Scientist: An arginine sits beside a phenylalanine on one loop of our target, a GAF domain-containing protein from the Terrabacteria group.

The target sequence is: MYEDFPRGATRAAHYSRFLELIRAYMDRDLPAIANLANFAALVAECFDDINWAGFYLFDGVKLTLGPFQGKPACTTITLDRGVCGRAATLQETVVVPDVRRFPGHIACDEASRSEIVVPLVVKGTLFGVLDVDSASLARFGEAERETLEAAAQVFIDIDPSL

The starting minibinder, 66 residues long, is: GPVTPEQIAEVKELFDYYKEKYKEARANGDEAKAKDHEDMMLAILTDEDFSPYLGDQKAEFEALVQ

Here is the predicted structure of the unmutated complex.
Amino acid sequence: MYEDFPRGATRAAHYSRFLELIRAYMDRDLPAIANLANFAALVAECFDDINWAGFYLFDGVKLTLGPFQGKPACTTITLDRGVCGRAATLQETVVVPDVRRFPGHIACDEASRSEIVVPLVVKGTLFGVLDVDSASLARFGEAERETLEAAAQVFIDIDPSL
Amino acid sequence: GPVTPEQIAEVKELFDYYKEKYKEARANGDEAKAKDHEDMMLAILTDEDFSPYLGDQKAEFEALVQ
């Protein structure tokens, strides 16, 4: 069940609606891949000024591309690479206002300038990461971080399994 | 194009976010996390697009990390 955002709504209104939609779509009885596909689509619909939103899934060794919206991306990411690897290693959200200044950054998409990565930790074990990119500098601040972390927690709370 | 006042404000908030994470990591004795957060603060402070607006944050960083 999906509805377009009201015309002219603020970012705060869009983020509130996004969380309502996430709660409506995340379903314990669906496979994780279906839930994450809708999650990525909802990020792409509810966040302006982004060029990629998606997931990388952890297999115990590395991150592999999961459901996403945007252009083709890196297929695998080792934990020693990039913002995704850092967030996975720390198991903490990493917000990068300028990817060109991030230590160890390797561009998978030349258009991206800022990035947020939210780790998905289920019962103490890394499940994967949520990765959202923008072509604008400093796109992701406190409001975006808190919103994406809350949405990720809704997914985590359904106790997903591959 | 040039950075906007909104982008500058967000970068200052992100500096504060990493500053608090650094303090927390130091308080917990987690030197690896503290170093990661220090590197993020430094990356923000040396960013050519933002550094002209971050004089107060630079002074705060120098006092914090010695």
């Amino acid at each position: 069940m999906y509805e377009d955002f009201p015309r002219g709504a603020t970012r705060a209104a869009h983020y509130s609606r996004f969380l309502e939609l996430i709660r409506a779509y995340m379903d314990r009885d669906l496979p994780a891949i279906a839930n994450l596909a809708n999650f990525a689509a909802l990020v792409a619909e509810c966040f302006d000024d982004i060029n990629w939103a998606g997931f990388y899934l952890f297999d115990g060794v590395k991150l592999t591309l999961g459901p996403f919206q945007g252009k083709p991306a890196c297929t695998t990411i080792t934990l020693d690479r990039g913002v995704c690897g850092r967030a996975a290693t720390l198991q903490e959200t990493v917000v990068v206002p300028d990817v060109r200044r991030f230590p160890g950054h390797i561009a998978c998409d030349e258009a991206s300038r800022s990035e947020i990565v939210v780790p998905l930790v289920v019962k103490g074990t890394l499940f994967g990461v949520l990765d959202v990119d923008s072509a604008s500098l400093a796109r992701f601040g406190e409001a975006e971080r808190e919103t994406l972390e809350a949405a990720a927690q809704v997914f985590i709370d359904i106790d997903p399994s591959l | 194009g040039p950075v906007t006042p909104e982008q500058i404000a967000e970068v200052k908030e992100l500096f504060d976010y990493y500053k608090e994470k650094y303090k927390e990591a130091r308080a917990n004795g987690d030197e690896a996390k503290a170093k990661d957060h220090e590197d993020m603060m430094l990356a923000i402070l040396t960013d050519e697009d933002f550094s002209p607006y971050l004089g107060d944050q630079k002074a705060e960083f120098e006092a914090l990390v010695q």

What are the answers based on?

Colleague: All structures and effects on binding here are computed predictions, not laboratory measurements. Each step makes substitutions in the parent, the best binder so far.

Scientist: In binder helix 1, Y18 hydrogen-bonds to the backbone of target V95, and K21 forms a salt bridge with target E92. Suppose Y18S/K21E is introduced. What happens to binding?

Colleague: It probably weakens greatly. No reliable pose emerges, so the cause is uncertain, though a glutamate facing E92 could be repelled.

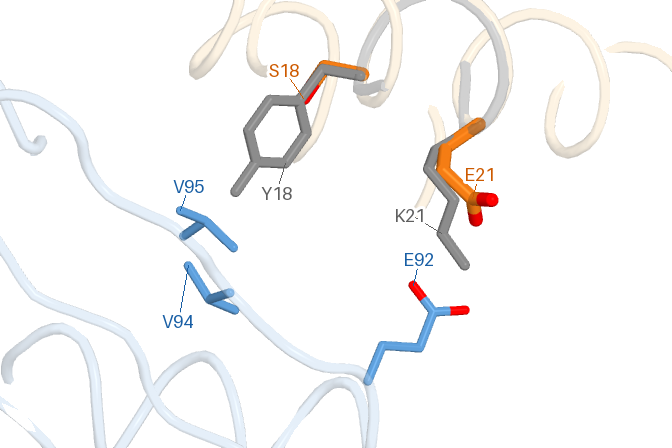
Y18S/K21E is laid onto the parent's pose near target E92, V94 and V95, with old side chains gray, new ones orange and target residues blue. Only one of the repeated predictions is pictured each time, with dashes for its possible hydrogen bonds; the discussion ignores those that don't recur across predictions.

Scientist: K33, in binder helix 2, pairs with target E92 and lies against L90, while binder loop residue F50 touches target L137. How is binding affected by K33Q/F50L?

Colleague: Very negatively, in the prediction. Glutamine only grazes those partners and leucine keeps no lasting contact. Either loss could be responsible.

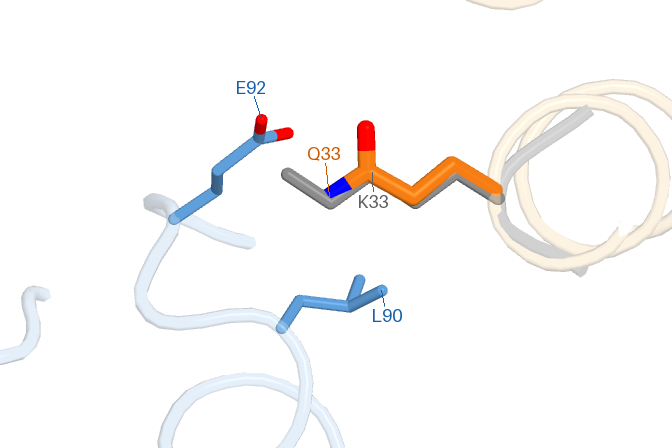
K33Q is shown with target L90 and E92.

Scientist: Does Y18D/K33R/F50Y, changing side chains that meet target V95, L90, E92 and L137, give better affinity?

Colleague: No, far poorer predicted affinity, with no dependable pose. Y18D is the most drastic change chemically, but its effect isn't isolated.

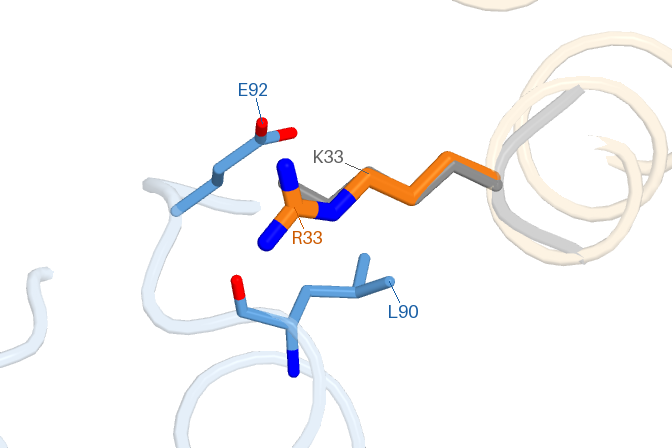
K33R is laid onto the parent's pose beside target L90 and E92.

Scientist: D36, in binder helix 2, forms a salt bridge with target R86 and touches L90. Is D36A a help, a hindrance or neither?

Colleague: A predicted help, so it enters the parent. Alanine rests against both residues, and binder M40 now reaches target V96. A small side chain may let the helix settle closer.

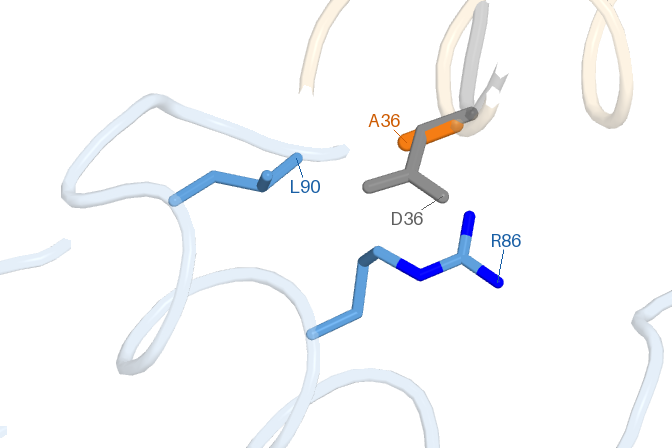
D36A is shown with target R86 and L90.

Scientist: Binder T46 hydrogen-bonds to target R101, and neighboring D47 touches both that arginine and the target's like-charged D98. Is T46I/D47L an upgrade or a downgrade?

Colleague: A large predicted downgrade. Leucine contacts target P97, D98 and R101, but isoleucine disengages. Losing the hydrogen bond may outweigh any relief from repulsion.

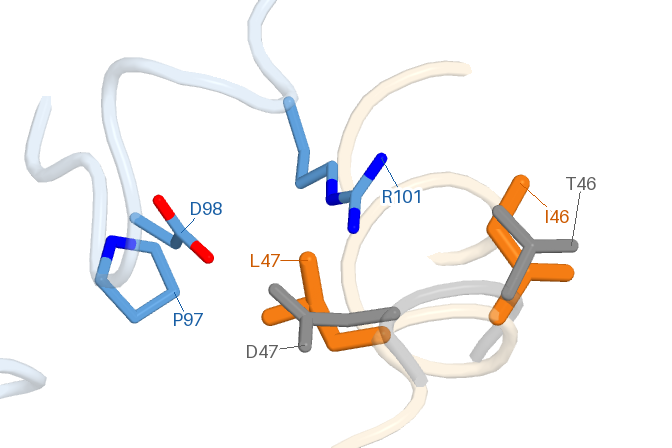
T46I/D47L is shown with target P97, D98 and R101.

Scientist: E13, in binder helix 1, lies near another acid, target E142. What would E13Q do to binding?

Colleague: Probably very little, so the parent stays. Glutamine finds no stable partner, and the repulsion it removes seems minor.

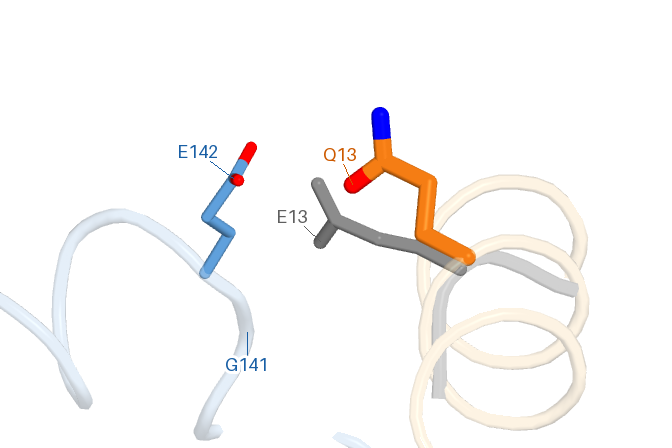
E13Q is shown with target G141 and E142.

Scientist: Binder loop residue V3 grazes target L137, and binder D47 meets target D98 and R101. How does V3W/D47A affect binding?

Colleague: It is predicted to suffer badly. Tryptophan contacts target L137 and A138, but alanine hardly reaches R101, and binder T46 loses its hydrogen bond there. A looser hold on that loop may be the cause.

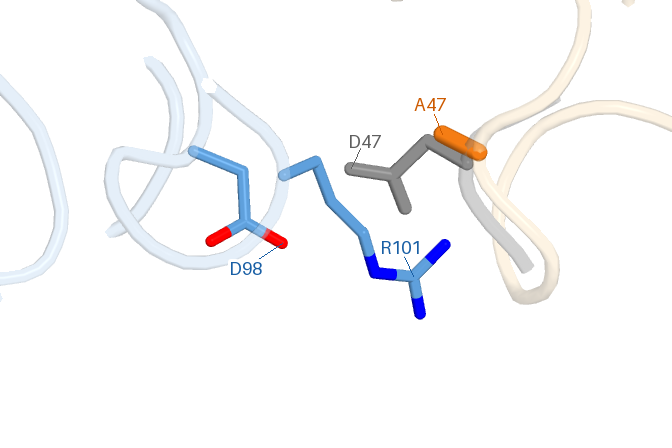
D47A is shown with target D98 and R101.

Scientist: Binder Q7 hydrogen-bonds to target L137's backbone, A36 rests on target R86 and L90, and E48 has no regular partner. Does Q7N/A36T/E48D improve affinity?

Colleague: No, modelled affinity is poorer. Threonine keeps alanine's contacts, but the shorter asparagine loses the backbone bond. That loss, or added bulk at binder position 36, could explain it.

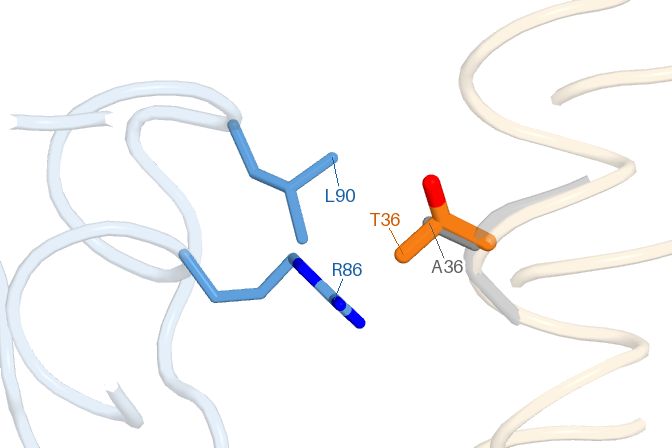
A36T is shown with target R86 and L90.

Scientist: L14, in binder helix 1, sits against target V95 and P97, while A43, in helix 2, just brushes target R101. What is your verdict on L14A/A43M?

Colleague: A help to predicted binding, and both carry forward. Methionine lies against target R101 and F102. Alanine makes little contact, but binder Y17, Y18 and K21 gain packing. Shifting bulk between the helices may improve the fit, though neither substitution can be credited alone.

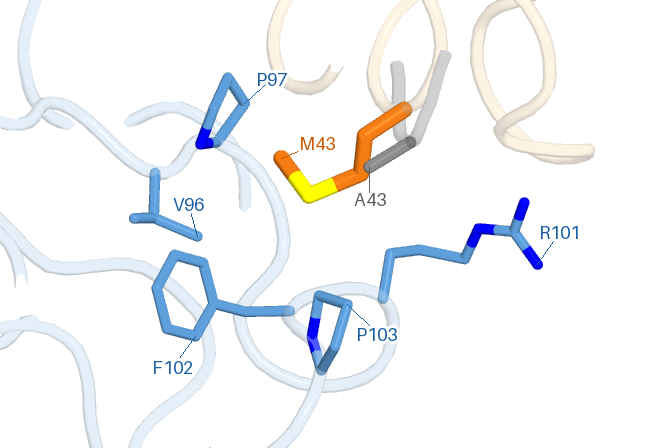
A43M is shown with target V96, P97, R101, F102 and P103.

Scientist: Binder T46 hydrogen-bonds to target R101 through both side chain and backbone, and D47 remains beside target D98. Is T46E/D47K an upgrade?

Colleague: A downgrade, as modelled. Lysine forms a salt bridge with D98 but approaches the target's positive R101 and R113, while glutamate scarcely reaches R101. The new pairing apparently cannot repay the lost hydrogen bonds and added repulsion.

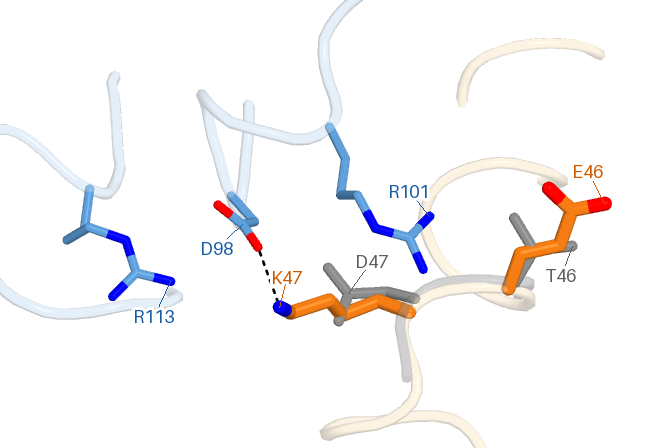
T46E/D47K is shown with target D98, R101 and R113.

Scientist: V65, in binder helix 3, makes no sustained target contact. Suppose V65T is introduced?

Colleague: Binding probably changes little, and the parent stands. Threonine is also away from the interface.

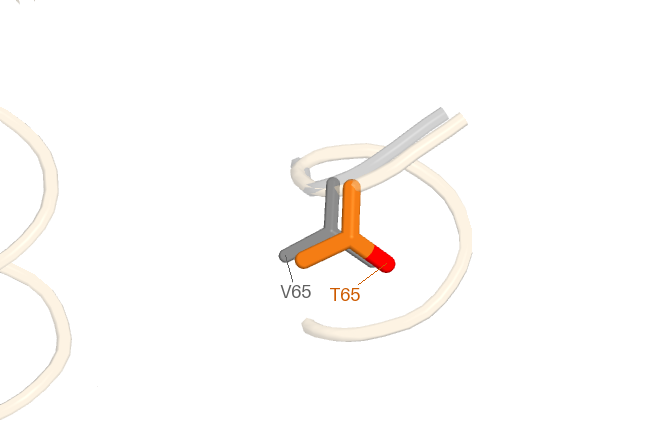
V65T is shown with no target residue close enough to draw.

Scientist: Binder V3 only skims target L137. How is binding affected by V3I?

Colleague: It isn't, really, in the prediction, so valine stays. Isoleucine holds no contact, and shifts elsewhere bring no evident net gain.

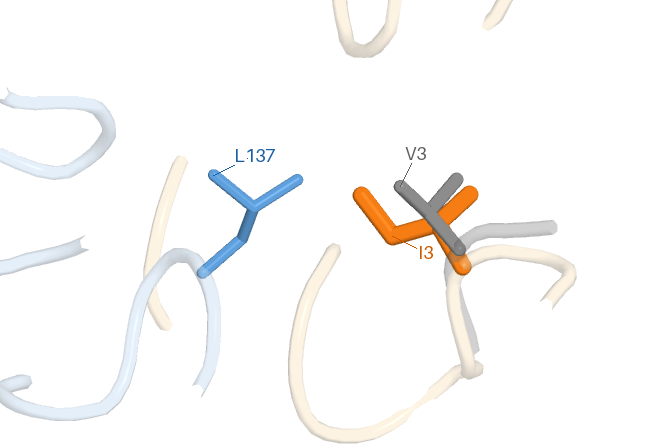
V3I is shown with target L137.

Scientist: Binder Y17 hydrogen-bonds to target T93's backbone and leans on R145. Binder M40 touches target F102, and F50 touches target L137 and A138. Does Y17H/M40D/F50Y give better affinity?

Colleague: No, much poorer expected affinity, and no trustworthy pose. Placing a charge against F102 is a plausible cost, but there are no contacts to confirm it.

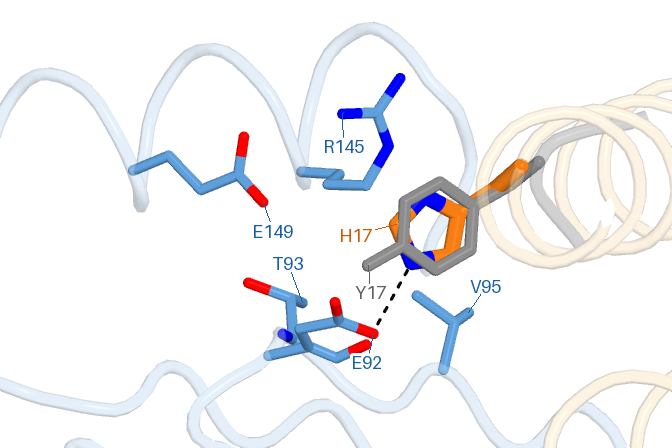
Y17H is shown with target E92, T93, V95, R145 and E149.

Scientist: Binder E10 pairs with target R7 and R11 but sits near the target's acidic E144. In helix 2, H37 hydrogen-bonds to target E92, and M40 meets target F102. Is E10N/H37F/M40L a help or a hindrance?

Colleague: A predicted help, and all three join the parent. Asparagine hydrogen-bonds to the backbone of target A138 and R139, phenylalanine lies on target L90 and E92, and leucine keeps the F102 contact. A neutral amide may suit a patch of mixed charge, and the ring adds nonpolar surface, but their contributions can't be separated.

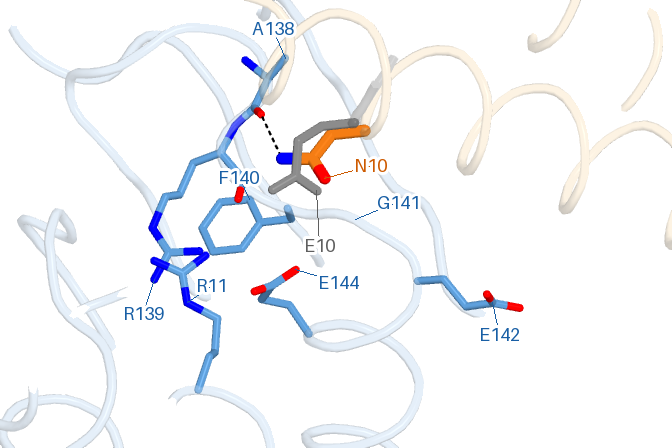
E10N is shown with target R11, A138 through E142, and E144.

Scientist: Binder N10 now holds that loop's backbone, and Y18 still bonds to target V95. Is N10Y/Y18L an upgrade or a downgrade?

Colleague: Neither; a predicted sideways move that isn't kept. The new tyrosine hydrogen-bonds to target R11 and E144 and spreads along the loop, while leucine hardly meets V95. Gain and loss may cancel, or Y18's bond may be dispensable.

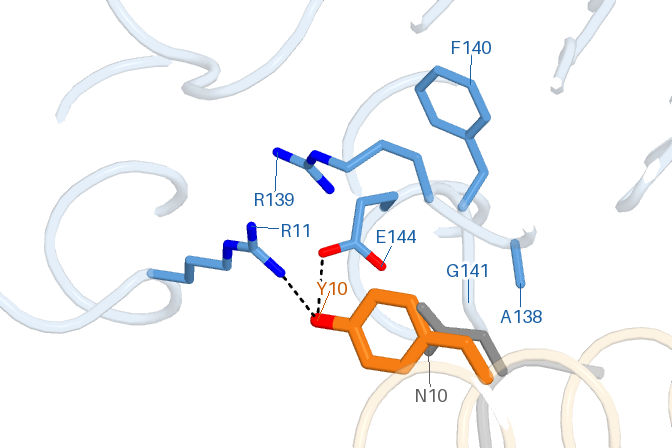
N10Y is shown with target R11, A138 through G141, and E144.

Scientist: Binder A14 touches target V95, Y17 bonds to target T93, and K33 pairs with target E92. What would happen with A14L/Y17Q/K33Y?

Colleague: Binding would likely weaken. Leucine regains target P97, glutamine bonds to target R145, and tyrosine to target L90's backbone. However, the T93 bond and K33's salt bridge disappear, and binder N10 loses part of its grip, which together may cost more.

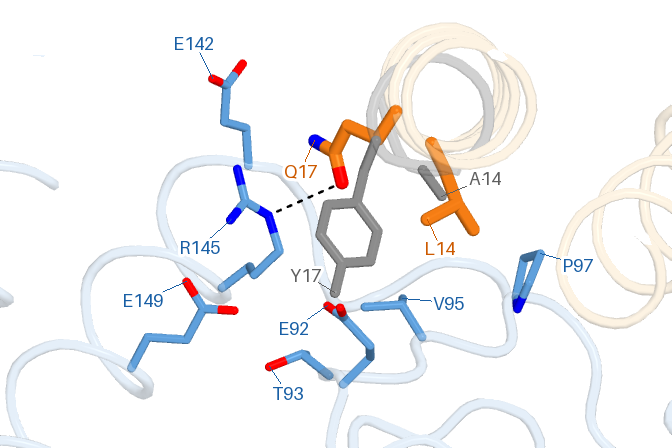
A14L/Y17Q is shown with target residues including T93, V95, P97 and R145.

Scientist: Binder Y18 bonds to target V95. In the binder's loop, D47 and D49 both lie near target D98, with D49 pairing with target R100. Does Y18I/D47H/D49E improve affinity?

Colleague: No, computed affinity is about equal, and the parent stays. Histidine hydrogen-bonds to D98 and still touches target R101, perhaps offsetting the lost V95 bond and R100 salt bridge.

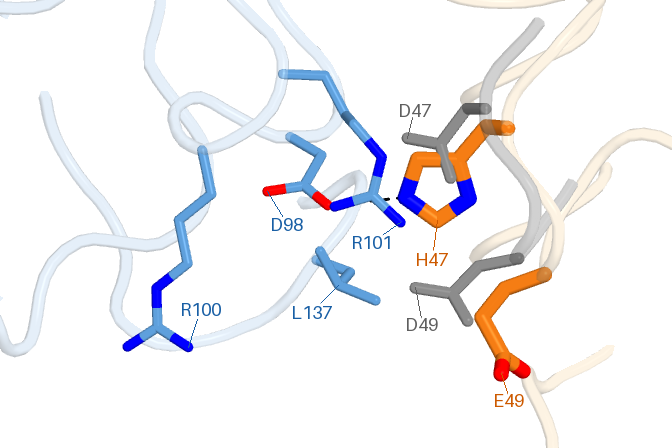
D47H/D49E is shown with target D98, R100, R101 and L137.

Scientist: Which design is best overall?

Colleague: The one carrying E10N/L14A/D36A/H37F/M40L/A43M, which is predicted to bind far better than the start and has a confidently modelled interface.

Its sequence is: GPVTPEQIANVKEAFDYYKEKYKEARANGDEAKAKAFEDLMLMILTDEDFSPYLGDQKAEFEALVQ

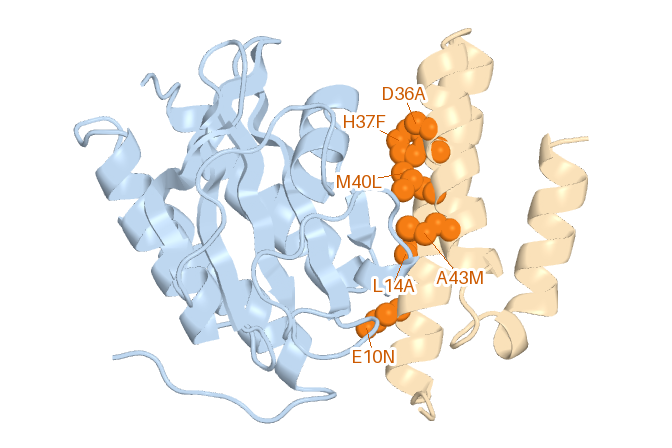
The final complex has the target in pale blue and the binder in pale orange, with side chains that differ from the start as orange spheres.

Scientist: So what does this target want from a binder?

Colleague: Along binder helix 1, the predictions favor side chains that hydrogen-bond to exposed target backbone: amides at 7 and 10 for the loop from L137 to R139, and tyrosine at 17 for T93. Alanine fits at 14, in company with methionine at 43. Position 18 takes tyrosine, or leucine or isoleucine alongside other changes, whereas both variants with a small polar residue there fare badly.

Along helix 2, they favor nonpolar packing: alanine at 36 and phenylalanine at 37 against target L90, and leucine at 40 and methionine at 43 against target F102. Only the gain from D36A is shown in isolation. Around this patch, they favor keeping lysines at binder positions 21 and 33 for target E92, and threonine at 46 for target R101.

They argue against acids facing target E92 or F102, and against giving up the hold on R101 to relieve repulsion from D98, although those cautions all come from combined substitutions.